# Antibody Fv mutations against a DUF2294 family protein

Target, a DUF2294 family protein from an Actinomycetes bacterium: MPTTNQGARRADELRAISDAISRITRDGTGRGPVHARAIRDDDAVVVLLSGGLTKGEQSLVDDGRPDAVLALRREFQDLLRPEYVAAVEEITGRRVVTFMSTNTTMPDHAAEIFLLGDALEPAPDAG

Starting Fv (heavy chain HC and light chain LC, each numbered sequentially): VH: EVQLVESGGGLVRPGRSLRLSCTVSGFTFSSYQMSWVRQAPGKGLEWISFIRIKRFFGTKEYAASVKGRFTISRDDSKNIAYLQMNSLKTEDTAVYYCTRNGGEFIGGRYISGMLVWGQGTTVTVSS VL: DIQMTQSPSSLSASVGDRVTITCRTSQDIRYELAWYQQKPGKAPKLLIFDADKLHTGVPSRFSGSGSGTVFTLTISSLQPEDFAAYYCQQDFDMPYTFGQGTRLEIK

Co-folded model of the target and the binder:
Amino acid sequence: MPTTNQGARRADELRAISDAISRITRDGTGRGPVHARAIRDDDAVVVLLSGGLTKGEQSLVDDGRPDAVLALRREFQDLLRPEYVAAVEEITGRRVVTFMSTNTTMPDHAAEIFLLGDALEPAPDAG
Amino acid sequence: EVQLVESGGGLVRPGRSLRLSCTVSGFTFSSYQMSWVRQAPGKGLEWISFIRIKRFFGTKEYAASVKGRFTISRDDSKNIAYLQMNSLKTEDTAVYYCTRNGGEFIGGRYISGMLVWGQGTTVTVSS
Amino acid sequence: DIQMTQSPSSLSASVGDRVTITCRTSQDIRYELAWYQQKPGKAPKLLIFDADKLHTGVPSRFSGSGSGTVFTLTISSLQPEDFAAYYCQQDFDMPYTFGQGTRLEIK
């Protein structure tokens, strides 16, 4: 049977992941998501975000230009990839083998998906 | 010894221009986003501008109070951030601080906020 | 823009007192709120980020709490060096905004 300690540690880990992804997104785009939630099955982490479009992006959606917003978000997600991957590796202690990302605009949702591989070795001590 | 040093403040007449500089040392400047924050005499803090790193296309953000009049910029090769202030008004009188925005990942946490501040430079706009 | 309202605007307190400062936001910012201390003639200094996380080197008598639209900064046992202005700041959505400040004076 799984223990309460195991469940509590996984919940703390998921919260740390969603917090990190939210902050990295805010730093890159200028706006934090209204909601962020991480879920995990063994080797997959999914972070679901909502309410993350900036005012400028929302204006483009409202003006009938959602494809422009999706293209911009693809560029941001490619640029944020190193920080996203580093955060998930740091928190989970596992290598990220694959990162996938997608958005919708109506409704405003994003998914950041991480497939995990082998455990990372701790950095060597200086002495 | 992380250090930010503002310069270029002074006494100017309304309608004139002034350029502030923020000289940076002790960290890899090109890896950090920067803000300008001002404080009018006897008043609170007002964030006025933000510039992203080159990886995020060096995009810029402004408070409404200065938008269209002030321009933030950076020269990563010289480790200097700038604030070009045009069409100055008496209400722009303030101490101007440059700040290094967060983005450090320490101990499984993404540290956010304005972690490092300069000493400030004073701009006085009066006739 | 997200409006930030601090209360009280000023207070006087004695060494050893417990002091609480409140920051209210005009919209839900989750936990993306920082607290800064500014001593007279000095630049501001980060105390707390993400509502309740103490920045390195900040004394443990400082603590933060709250989420959504109401946040508090607490000093559990006021010391003479805590005489300063305190500002909340949201970093949820640009433009980033500060509260108007709370001036803490020692009696």

All structures and binding effects here are computed, not measured.

## Trial 1: HC G108E + HC Y110Q + LC Y31L

HC G108 grazes target A16, E90 and I91. HC Y110 packs against target A20, R23 and I24 and hydrogen-bonds to D27, while LC Y31 packs against and hydrogen-bonds to target D19.

Predicted binding is much weaker, with no reliable pose. Losing two aromatic rings or adding an acid near target E90 could each be responsible.

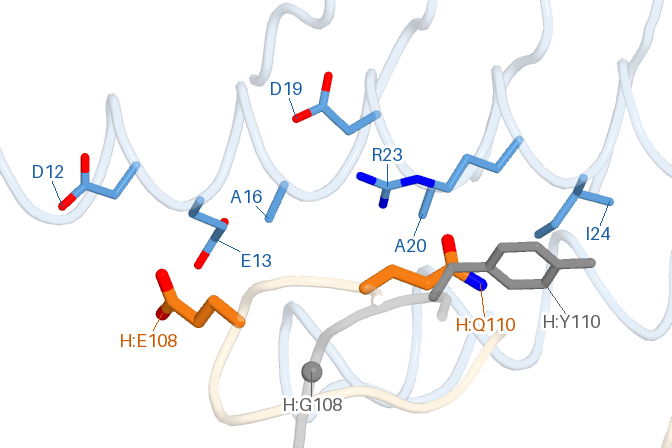
HC Y110Q and HC G108E near target A16, A20, R23 and I24, with old side chains gray, new ones orange and target residues blue. These views use one predicted model apiece and draw its polar contacts as dashes; the description keeps to bonds found in a majority of the models.

## Trial 2: HC F56Y + HC Y110W + LC D93F

HC F56 rests on target G28, L79 and L80, HC Y110 bonds to target D27, and LC D93 forms a salt bridge with target R31.

The combination is computed to be strongly unfavorable, and its placement is uncertain. Larger rings may fit poorly, and the salt bridge cannot survive, but these effects are inseparable here.

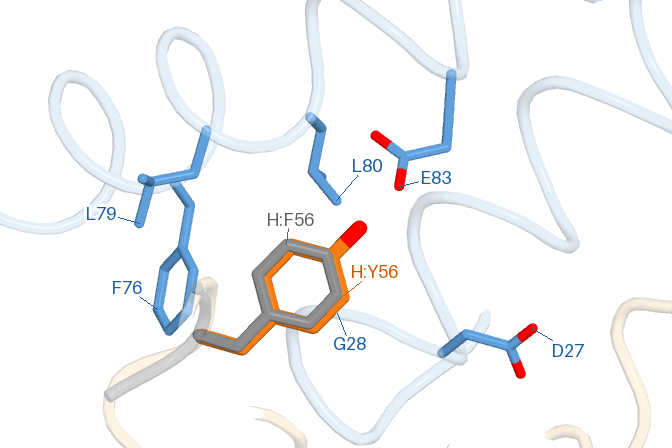
HC F56Y, overlaid on the parent's pose, near target G28, L79 and L80.

## Trial 3: HC F56A

This mutation alone trims away the CDR-H2 ring covering target G28, L79 and L80. The modelled interaction gets far weaker, leaving no dependable pose. A methyl group is probably too small to cover this hydrophobic patch.

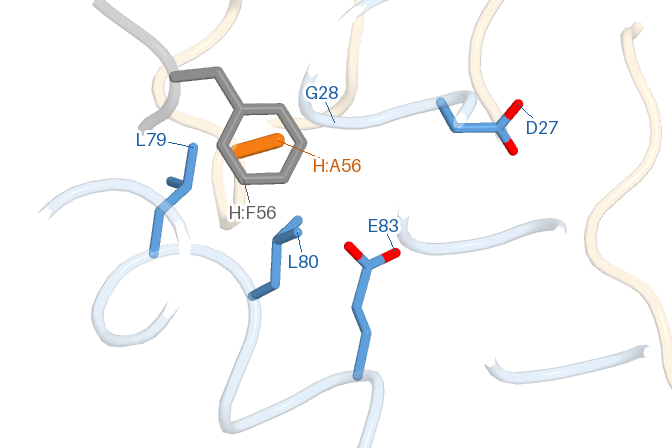
HC F56A beside target G28, L79 and L80.

## Trial 4: HC Q33D

HC Q33, in CDR-H1, only brushes target D27. Aspartate here is predicted to destabilize the complex severely. The variant has no trustworthy pose, but repulsion between neighboring carboxylates is a plausible cause.

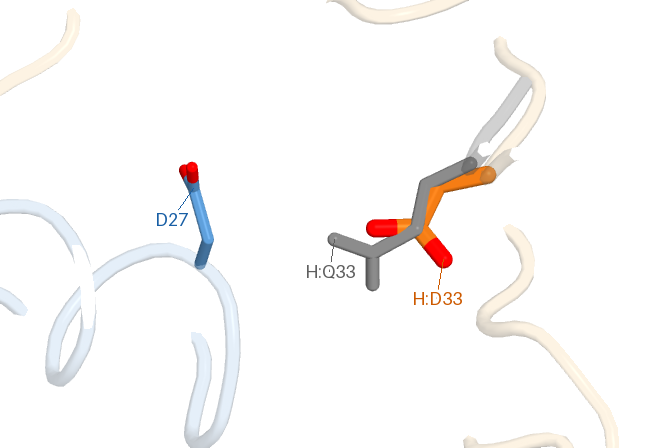
HC Q33D beside target D27.

## Trial 5: HC S112W

HC S112, in CDR-H3, lies against target R23 and hydrogen-bonds to it. With tryptophan, predicted affinity is far lower and no clear binding mode emerges. The indole likely needs more room than this polar site offers.

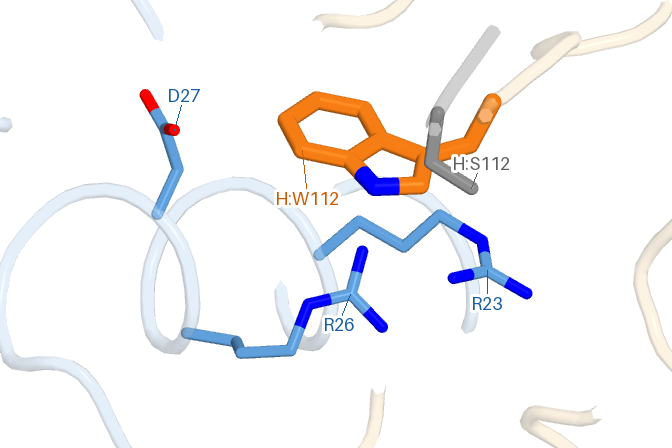
HC S112W near target R23, R26 and D27.

## Trial 6: HC Y110F

HC Y110 lays its ring on target A20, R23 and I24 and hydrogen-bonds to D27. Removing just its hydroxyl is computed to be highly unfavorable, and the pose becomes uncertain. The ring alone seems insufficient, consistent with both earlier variants that replace this tyrosine.

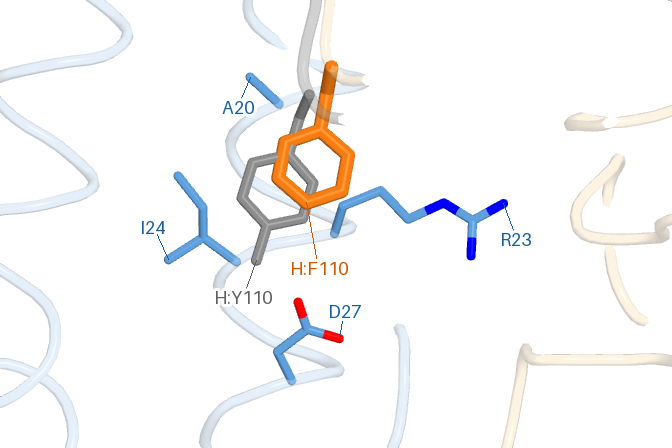
HC Y110F near target A20, R23, I24 and D27.

## Trial 7: HC S112Y

Tyrosine replaces the serine bonded to target R23. Predicted binding is weaker, though the drop is smaller than with tryptophan. The pose is again unreliable, and keeping a hydroxyl apparently does not offset the added bulk.

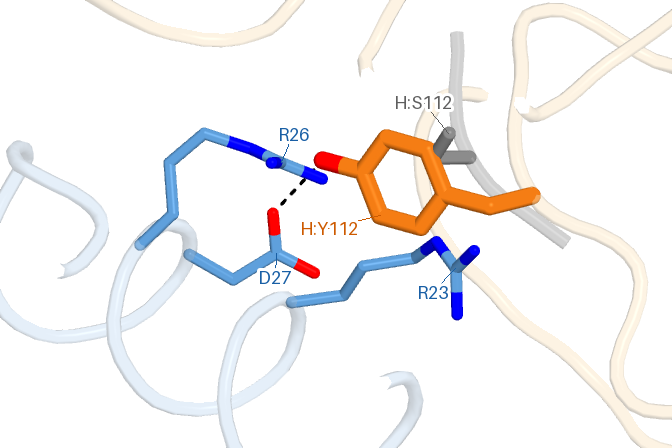
HC S112Y near target R23, R26 and D27.

## Trial 8: LC K53V

LC K53, in CDR-L2, makes only marginal contact with target D19. The modelled interaction gets stronger, and this variant becomes the parent sequence.

LC V53 has no steady target contact. Elsewhere, LC F92 stops packing on target V34, LC Y96 stops packing on target R26, and LC D93 loses its salt bridge to target R31. The contacts do not explain the gain.

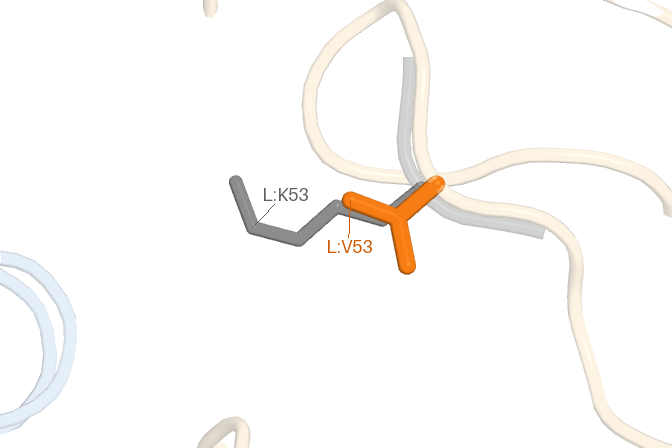
LC K53V, with the earlier binder overlaid on the variant's pose and no target residue close enough to draw.

## Trial 9: LC E32D

In the current parent, LC E32 forms a salt bridge with target R26. Predicted affinity is essentially unchanged, so the glutamate stays.

LC D32 pairs with target R23 instead. HC S112 gains a hydrogen bond to target R26, LC R30 gains one to target S22, and HC R109 packs on target A16. The two neighboring target arginines seem to offer either acid a partner.

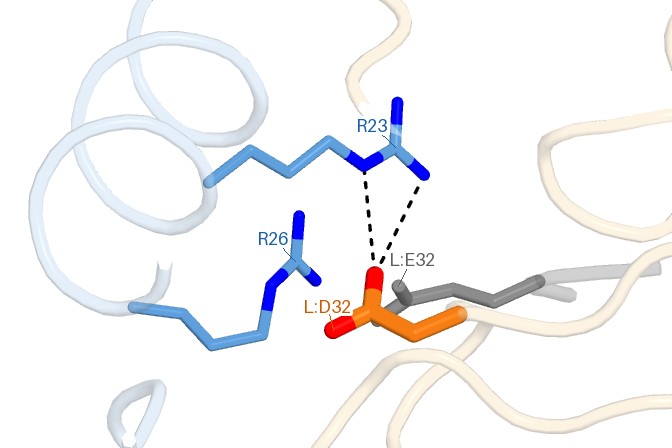
LC E32D beside target R23 and R26.

## Trial 10: HC F105R + HC R109I + HC S112L

HC F105 packs against target A87, E90 and I91. HC R109 sits near the like-charged target R15, and HC S112 now lightly touches target R23, R26 and D27.

Together, the mutations are predicted to destabilize the complex greatly, and no convincing pose remains. Lost aromatic packing or crowding at HC 112 may outweigh any relief of charge repulsion.

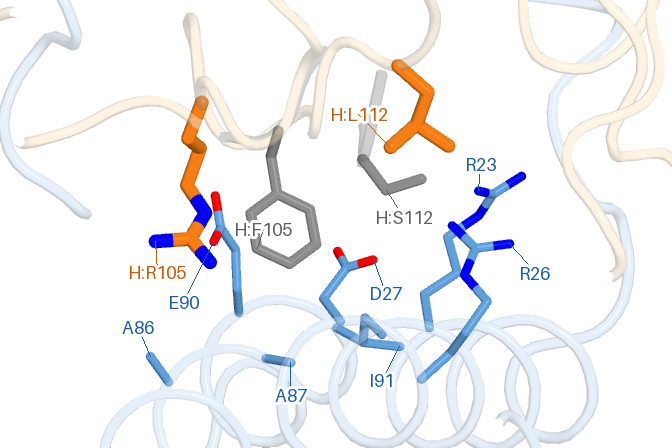
HC F105R and HC S112L with target R23, R26, D27, A87, E90 and I91.

## Trial 11: HC S112F

Phenylalanine alone replaces the serine skirting target R23, R26 and D27. Predicted binding is much weaker, with no settled pose. Every larger residue tried here accompanies a loss, suggesting that serine's light contacts do not mean there is spare room.

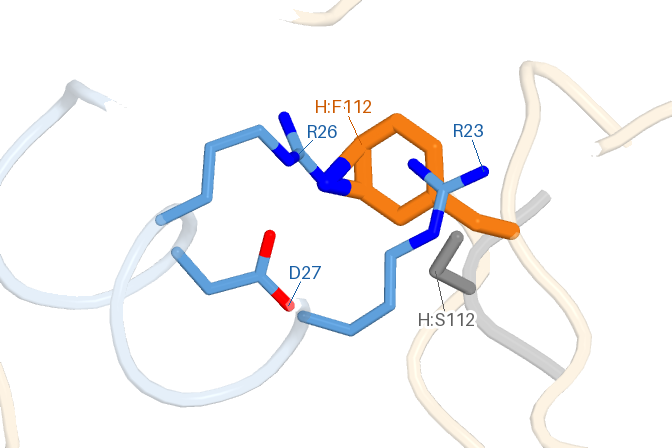
HC S112F near target R23, R26 and D27.

## Trial 12: HC Q33N

The glutamine at the edge of target D27 is shortened by one methylene. This is computed to be favorable, and it joins the parent sequence.

HC N33 hydrogen-bonds to the backbone of target D27. HC R52 gains a bond to the target R26 backbone, HC S112 also bonds to R26, and LC F92 packs on target P33. Unlike the similarly sized aspartate, asparagine is neutral and can donate a hydrogen bond, which probably suits this acidic neighbor.

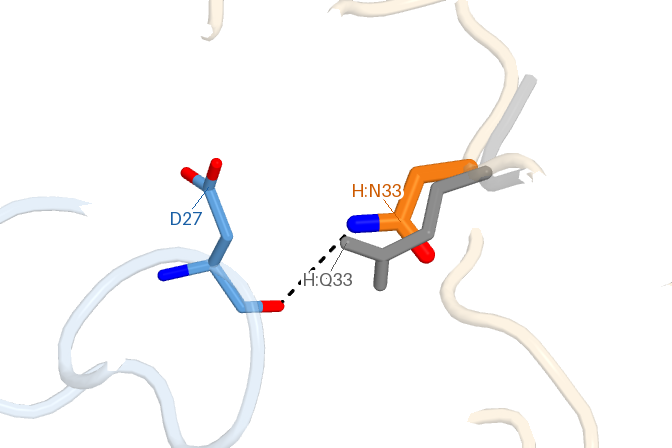
HC Q33N beside target D27.

## Trial 13: HC G107K + HC G108L + LC D91E

HC G107 has no lasting target contact, HC G108 grazes target A16 and I91, and LC D91 makes a backbone hydrogen bond with target R26. Predicted affinity is higher, and all three mutations carry forward.

HC K107 stays clear of the target, HC L108 lightly touches target A16, E90 and I91, and LC E91 keeps the backbone bond. HC Y110 regains its hydrogen bond to target D27. Replacing two glycines may steady CDR-H3, but no single mutation can be credited.

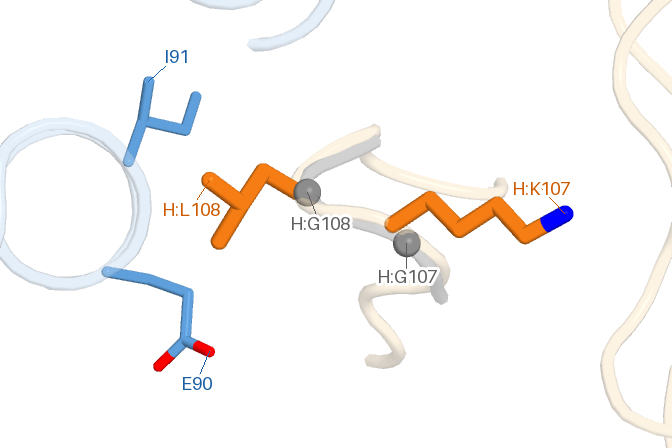
HC G108L and HC G107K with target E90 and I91.

## Trial 14: LC R30N

LC R30 forms a salt bridge with target D19 in this parent. The modelled interaction is about as strong with asparagine, and the parent sequence is retained.

LC N30 makes no steady target contact, and LC Y96 loses its packing on target R26. The salt bridge apparently adds little, perhaps because water competes for it.

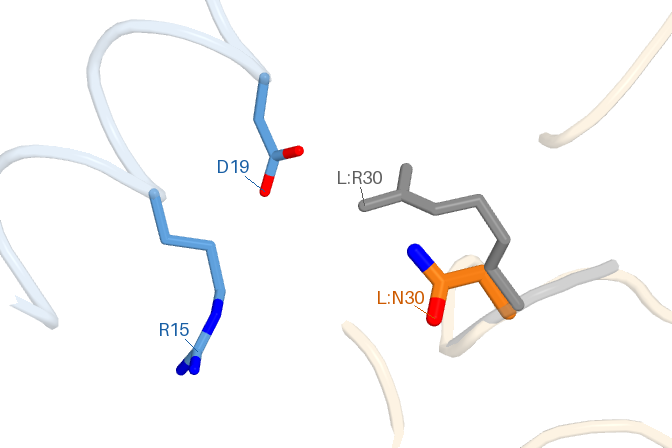
LC R30N near target R15 and D19.

## What the predictions favor

The best design, from trial 13, carries HC Q33N + HC G107K + HC G108L + LC K53V + LC D91E. Its predicted binding is far stronger than at the start, with moderate confidence in the interface.

Final sequence: VH: EVQLVESGGGLVRPGRSLRLSCTVSGFTFSSYNMSWVRQAPGKGLEWISFIRIKRFFGTKEYAASVKGRFTISRDDSKNIAYLQMNSLKTEDTAVYYCTRNGGEFIKLRYISGMLVWGQGTTVTVSS VL: DIQMTQSPSSLSASVGDRVTITCRTSQDIRYELAWYQQKPGKAPKLLIFDADVLHTGVPSRFSGSGSGTVFTLTISSLQPEDFAAYYCQQEFDMPYTFGQGTRLEIK

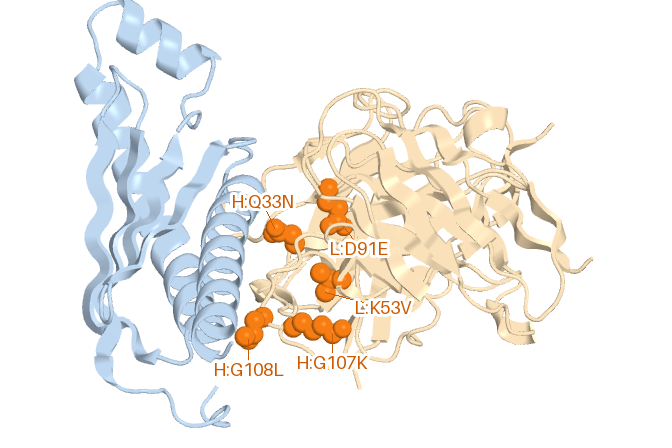
The final complex, with the target pale blue, the binder pale orange and mutated side chains as orange spheres.

The predictions favor a binder centered on target R23, R26 and D27. The arginines take acidic partners: LC E32 pairs with both, though aspartate serves comparably, and LC D50 pairs with R23. LC E91, F92 and Y96 add hydrogen bonds to R26. Target D27 suits donors, supplied by tyrosine at HC 110, a small serine at HC 112, and HC N33 and R52 along its backbone.

Around this polar center, aromatic rings cover the target: HC F56 and F57 at L79, HC F105 at A87 and I91, and LC Y31 at R15 and D19. HC R55 adds a salt bridge to target E83. Of these, only HC F56 is tested alone.

The predictions argue against an acid at HC 33, bulk at HC 112, removing the HC Y110 hydroxyl, and shrinking HC F56 to alanine.